Client: How does a small binder cover greasy helical surfaces while also satisfying the polar side chains and exposed loop backbone around them? That is the problem at this site on the bacterial type 4 apparatus protein DotN.

The target sequence is: MNVNQTMADNQQRCELKLIASPGSWRLYSARKIDERFKSYEQKIFQRDRYTCQFCGFQARLYQDIVNLDGDYTNNRLSNLVTACCFCAQCFFVESVGVGGYGGGTLIYLPELTQAELNSLCHVLFCAITNDTGYKSSAQNIYRSFKFRSQIVEEKFGEGTSDPAIFGQLMIDSGVNSEEIREKLFKNIRLLPSRAKFRKQIEKWAASALEEIAD

The starting minibinder is: MKIDITYDDDDLIITVTDDDSDDSLTFVFSYDDDGRRYVILHYDNDDGDDTYLFYFKNAYRLRRIR

Co-folded model of the target and the binder:
């Protein structure tokens, strides 16, 4: 595809934002168990080459489909994109850690975008799980980020670094403006939970070890 | 711990420095010719340098390079 070096340059990153909204999780959950959607899902994964359209993580396992416009009644192919589980949960902040869905902690991190943090977390979790020579450094970085949850709680109150609590407070406050939501989530990131994604991380790490044998 | 972030054209460079030990861990996020994201990881400690290539291809594909 050398005639299309411009295609790589023109491949637009989807913007990843933290979203808390009433009702979206229910529609999203119902869609995931709908057998008719499963064949549709595979079409989207193949179109996207199983690559998260936010952070760039490619894997055949544990990828999700999210709606770009946030409207889960609009299931046109152009509105549906592949997202890794770290990025997908950002669309349902109020549901993170509830009923076994996802896992994470809200932190104050102005230095990285959400997608950049998610990309970095994939690298850190690989380093930790594969017991690399830099495992301790990766653990220290992750712990340092997690400690920044205290800044969120200092600003918004005790317990507000729990995404489900924070997200529900946003919903309950009646915030209807995307502009106001963006201001409230400014510099706040959802740090994926290593413990809650342990199964996925271990599966991804096992695949990498098989390929390293070359 | 200090985190320094630099953007160089299409590359995102994250350097994490331990104030006490002068150890550093640098992540260079880039794209290959096929438009796939990869990360070069440089770990510089007192005992030497280690370099790893993390492919965002097929899960957690990690390759040591030197």
């Amino acid at each position: 595809m050398n005639v299309n070096q411009t295609m790589a340059d023109n491949q637009q990153r989807c913007e990843l934002k933290l979203i808390a909204s009433p009702g979206s999780w229910r529609l999203y959950s119902a869609r995931k168990i709908d057998e008719r959607f499963k064949s549709y899902e595979q079409k989207i994964f193949q179109r996207d080459r199983y690559t998260c359209q936010f952070c760039g993580f490619q894997a055949r396992l544990y990828q999700d489909i999210v709606n770009l416009d946030g409207d889960y009644t609009n299931n046109r192919l152009s509105n549906l994109v592949t997202a890794c589980c770290f990025c997908a949960q950002c669309f349902f902040v109020e549901s993170v850690g509830v009923g076994g869905y996802g896992g994470g902690t809200l932190i104050y991190l102005p230095e990285l975008t959400q997608a950049e943090l998610n990309s970095l977390c994939h690298v850190l979790f690989c380093a930790i799980t594969n017991d690399t020579g830099y495992k301790s450094s990766a653990q220290n970085i992750y712990r340092s980020f997690k400690f920044r949850s205290q800044i969120v709680e200092e600003k918004f109150g005790e317990g507000t670094s729990d995404p489900a609590i924070f997200g529900q407070l946003m919903i309950d406050s009646g915030v209807n403006s995307e502009e106001i939501r963006e201001k409230l989530f400014k510099n706040i990131r959802l740090l994926p939970s290593r413990a809650k994604f342990r199964k996925q991380i271990e599966k991804w790490a096992a695949s990498a070890l098989e390929e390293i044998a070359d | 711990m200090k985190i320094d972030i630099t953007y160089d054209d299409d590359d995102l460079i994250i350097t994490v420095t331990d104030d006490d030990s002068d150890d550093s861990l640098t992540f260079v996020f880039s794209y290959d010719d096929d438009g796939r994201r990869y990360v070069i990881l440089h770990y510089d400690n007192d005992d030497g340098d280690d370099t790893y290539l993390f492919y965002f291809k097929n899960a957690y594909r990690l390759r040591r390079i030197r």

Consultant: The binder meets that surface with six strands and their loops. Every structure and binding outcome here is a prediction, with no measurement behind it. Each mutant is compared with the parent sequence, meaning the best design so far.

Client: What does R61->K do in the binder's sixth strand?

Consultant: It is predicted to be harmless. Arginine forms a salt bridge with target E211, whereas lysine only grazes target A208. The bridge therefore seems dispensable, but with nothing gained, the parent sequence stays.

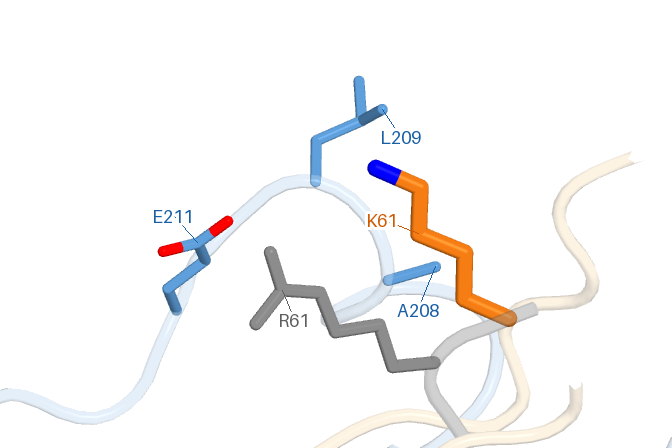
R61->K near target A208, L209 and E211, with the old side chain gray, the new one orange and target residues blue. These views use one predicted model apiece and draw its polar contacts as dashes; the discussion ignores those that don't recur across predictions.

Client: And L62->E, next door?

Consultant: Predicted affinity is about level. Leucine rests against target C126, while glutamate only brushes target N130, T132, Y134 and I212. That leucine contact appears to matter little, and the edit is not kept.

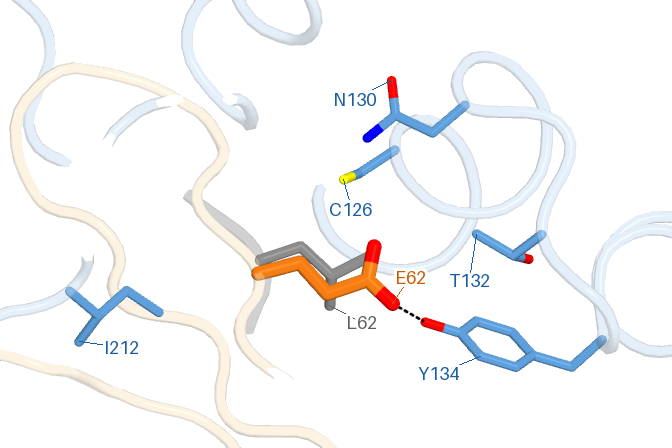
L62->E with target C126, N130, T132, Y134 and I212.

Client: What about L41->F in the fourth strand?

Consultant: The predicted effect is neutral. Leucine touches target V123 and Y134, and phenylalanine retains only Y134. A larger hydrophobic group seems tolerated without adding anything, so leucine stays.

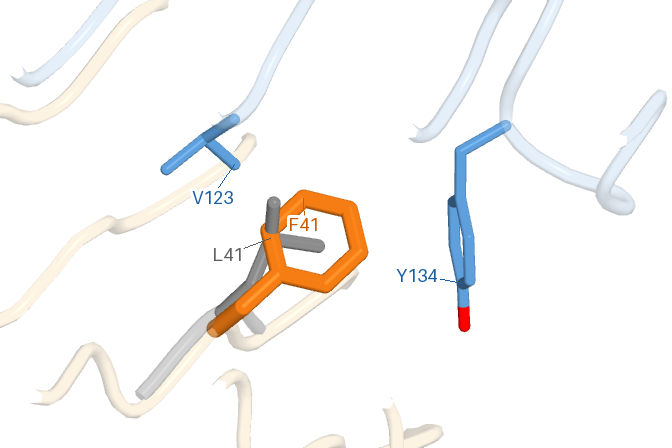
L41->F beside target V123 and Y134.

Client: How does Y43->Q fare on the same strand?

Consultant: Predicted affinity hardly moves. Tyrosine skims target G133, Y134 and S137, while glutamine settles against Y134. This position apparently does not require a ring, and the parent sequence is unchanged.

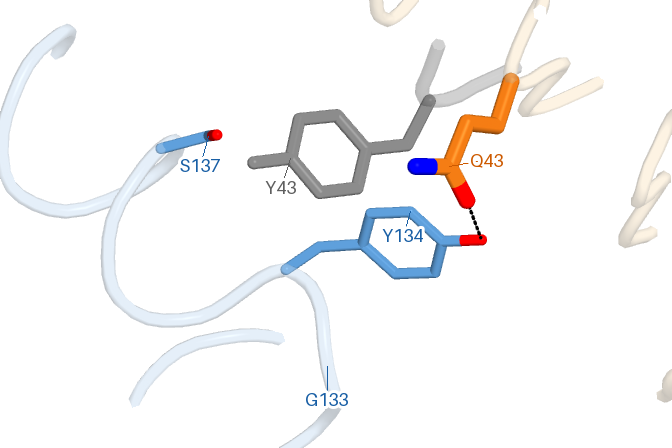
Y43->Q with target G133, Y134 and S137.

Client: And the L25->M mutant, in the third strand?

Consultant: This edit is predicted to be harmless. Flexible methionine preserves leucine's contact with target Y134 and also reaches S137. The extra reach brings no evident benefit, so it is not adopted.

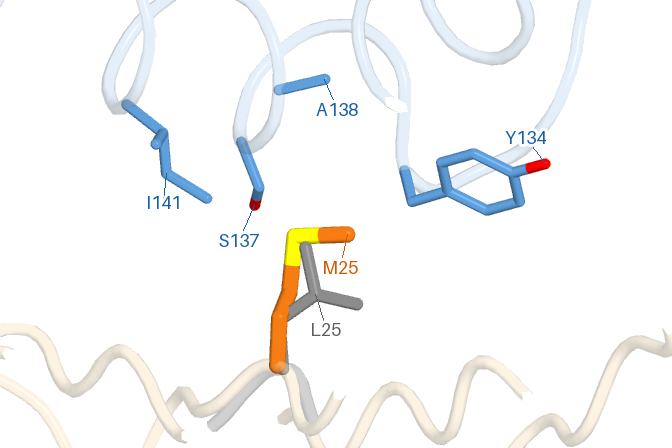
L25->M near target Y134, S137, A138 and I141.

Client: What happens with L12->G in the second strand?

Consultant: Predicted affinity falls. Leucine lies against target E116, whereas glycine cannot be placed reliably. Glycine removes the packing surface and tends to loosen strands, and either could explain the loss. Leucine stays.

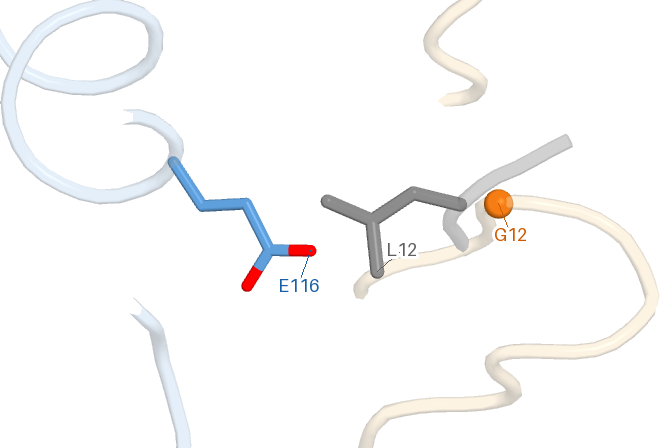
L12->G beside target E116.

Client: What about I3->W in the first strand?

Consultant: The predicted effect is negligible. Isoleucine meets target F145, and tryptophan adds L120 and I141. Touching more hydrophobic residues does not automatically improve a design, and the parent sequence keeps isoleucine.

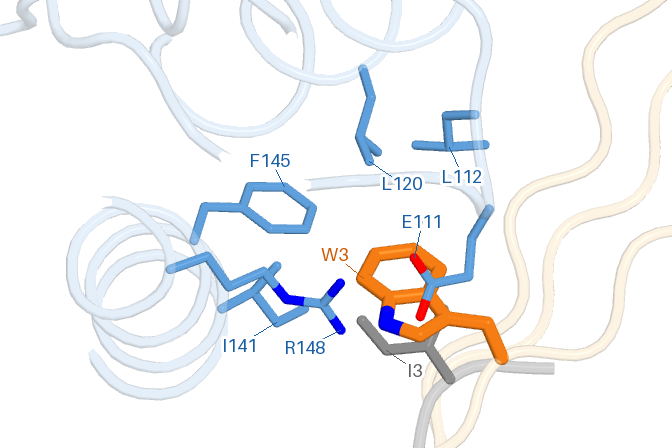
I3->W among target residues including L120, I141 and F145.

Client: And A59->G, in the binder loop before the sixth strand?

Consultant: Predicted affinity rises sharply. Both residues make a backbone hydrogen bond with target Q58, and glycine gives up alanine's contact with target W204. The surroundings shift, however. Binder R36 and F56 now lean on target Q58, and binder N58 hydrogen-bonds to the backbone of target R60. Meanwhile, binder V39 and F56 leave target V123, and F56 also leaves target S119.

Glycine's small size and backbone freedom may let this loop sit better against the target's loop. The mutant becomes the parent sequence.

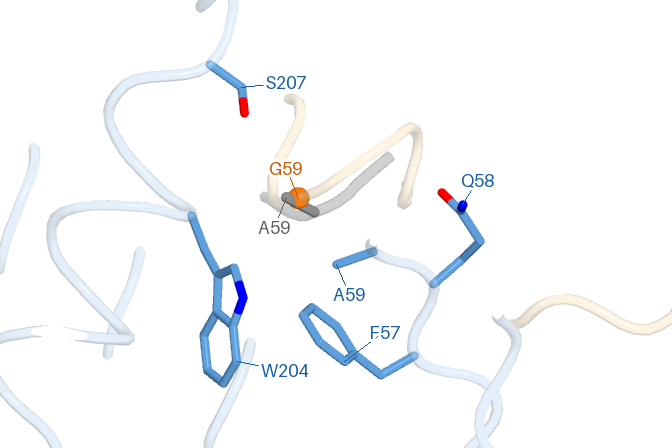
Binder A59->G with target F57, Q58, A59, W204 and S207.

Client: What does Y60->T do in the sixth strand?

Consultant: It is predicted to be very harmful. Tyrosine nestles among target F57, H122, C126, W204 and A205, with a hydrogen bond to H122 and a backbone one to W204. Threonine has no dependable placement, probably because it is too short to fill that pocket. Tyrosine is retained.

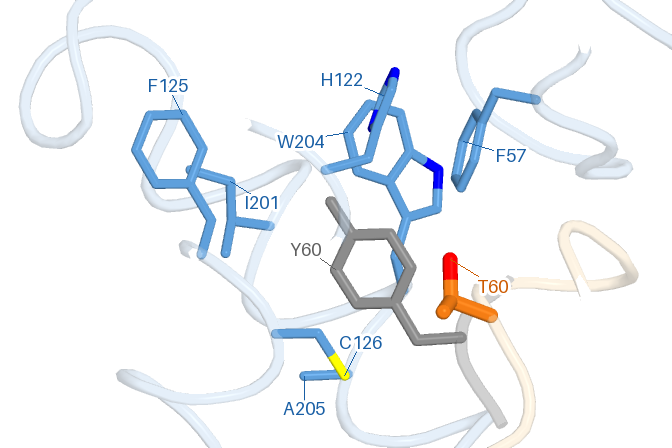
Y60->T amid target residues including F57, H122, C126, W204 and A205.

Client: How about F29->S in the third strand?

Consultant: The predicted effect is negative. Phenylalanine covers target S119, L120 and V123, while serine holds no lasting contact. A small polar group presumably leaves this largely hydrophobic helix face uncovered, so the edit is dropped.

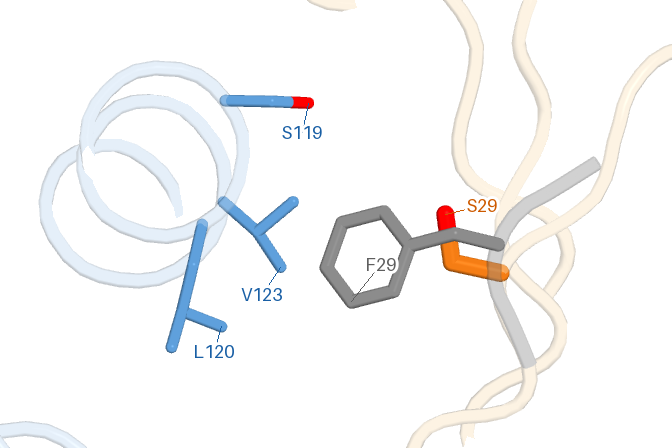
F29->S facing target S119, L120 and V123.

Client: And G59->H, back in the binder loop?

Consultant: Predicted affinity falls steeply. Histidine keeps the backbone bond to target Q58 and adds contacts with target A59, L61 and W204. Yet binder F56 loses its packing against target Q58, and binder N58 loses its bond to target R60.

Both interactions accompany glycine and are absent with alanine or histidine, which suggests that a side chain here disturbs the favored loop arrangement. Glycine stays.

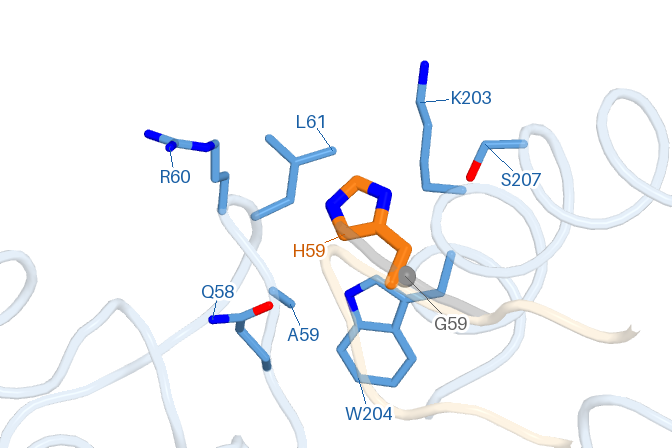
Binder G59->H near target residues including Q58, A59, R60, L61 and W204.

Client: What comes of Y7->K in the first strand?

Consultant: This edit is predicted to be harmful. Tyrosine both lies against target E116 and hydrogen-bonds to it, whereas lysine offers a salt bridge. Pairing charges may not repay the lost ring packing, especially as lysine is flexible and well solvated. The parent sequence stands.

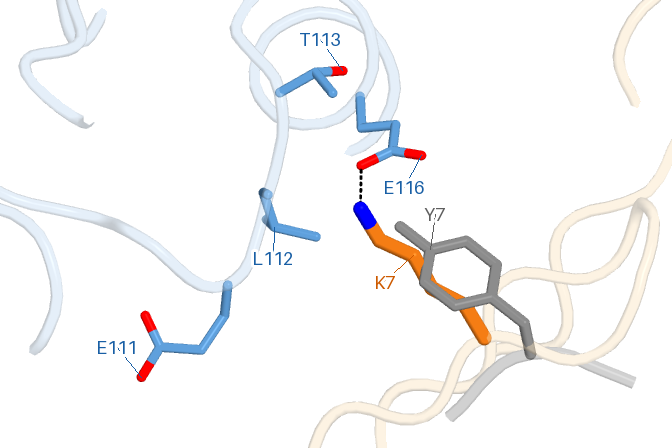
Y7->K with target E111, L112, T113 and E116.

Client: What about L62->M in the sixth strand?

Consultant: Its predicted effect is negative. In the current parent sequence, leucine touches target I212. Methionine keeps that contact and adds target Y134, so the contacts do not explain the decline. The edit is not kept.

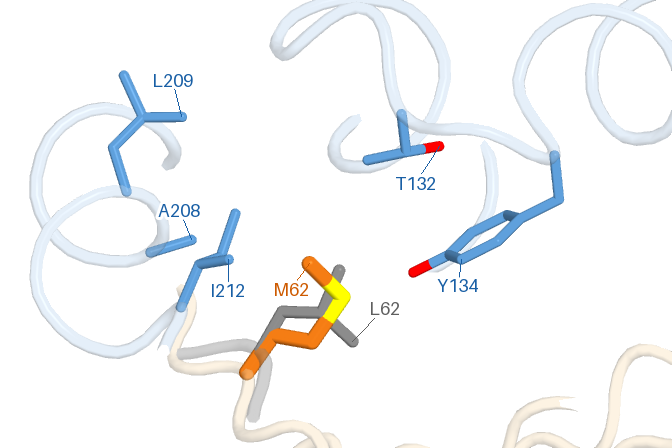
L62->M near target T132, Y134, A208, L209 and I212.

Client: And L62->E on this parent sequence?

Consultant: Here it is predicted to be helpful. Glutamate trades leucine's contact with target I212 for packing and a hydrogen bond with target Y134. Binder Y43 also settles onto target G133, while binder R36 leaves target Q58.

The same edit is neutral in the starting design, where it lacks that hydrogen bond. Glycine at binder position 59 may position the strand so that the bond can form. This mutant becomes the parent sequence.

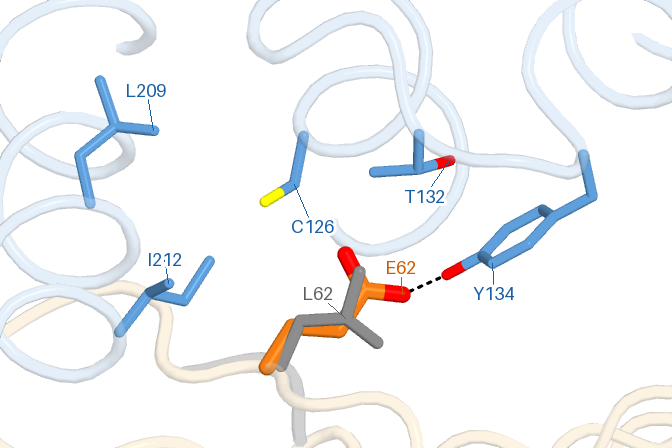
L62->E with target C126, T132, Y134, L209 and I212.

Client: What does R37->L do in the fourth strand?

Consultant: Predicted affinity rises. Arginine and leucine both make only glancing contact with target C55, G56 and S119, so the contacts offer no explanation. Removing a charge at the edge of the interface might help, but that is conjecture. The edit is carried forward.

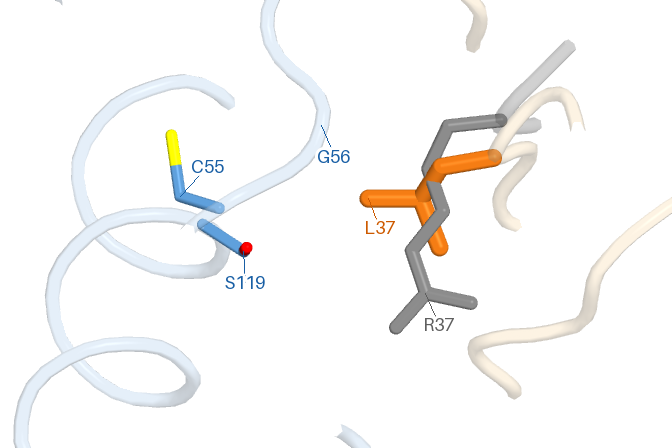
R37->L beside target C55, G56 and S119.

Client: Which design comes out best overall?

Consultant: It is R37->L + A59->G + L62->E, with a confidently modelled interface and a predicted affinity far above that of the start.

Its sequence is: MKIDITYDDDDLIITVTDDDSDDSLTFVFSYDDDGRLYVILHYDNDDGDDTYLFYFKNGYRERRIR

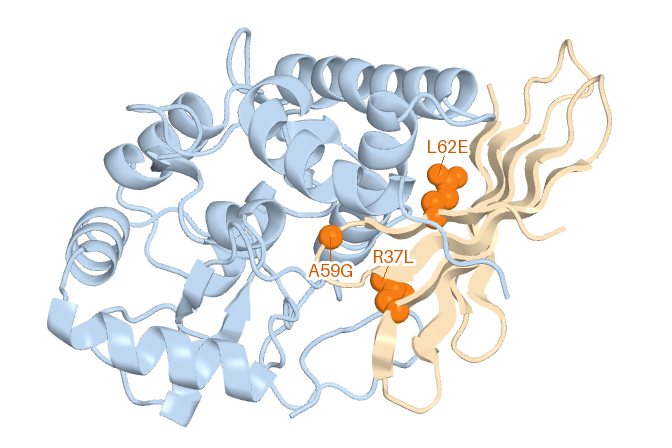
The whole final complex, with the target pale blue, the binder pale orange and the side chains that differ from the start as orange spheres.

Client: So what does this target want from a binder?

Consultant: The predictions favor tyrosine at binder position 60, filling the pocket around target H122 and W204, with glycine just before it. They also favor phenylalanine at binder position 29 against the target helix, and tyrosine at 7 and leucine at 12 against target E116. Binder F27, F54 and F56 supply further packing, though no edit tests them.

With that glycine in place, glutamate is preferred at binder position 62, where it can hydrogen-bond to target Y134, and leucine is preferred to arginine at 37. Binder positions 3, 25, 41, 43 and 61 tolerate the replacements tried without benefiting from them.

The predictions argue against shrinking binder residues 12, 29 or 60, putting a side chain at 59, using methionine at 62, or exchanging the ring at 7 for a positive charge. Added contacts alone are a poor guide here, and the fit of the binder's loop against the target's appears to count for more.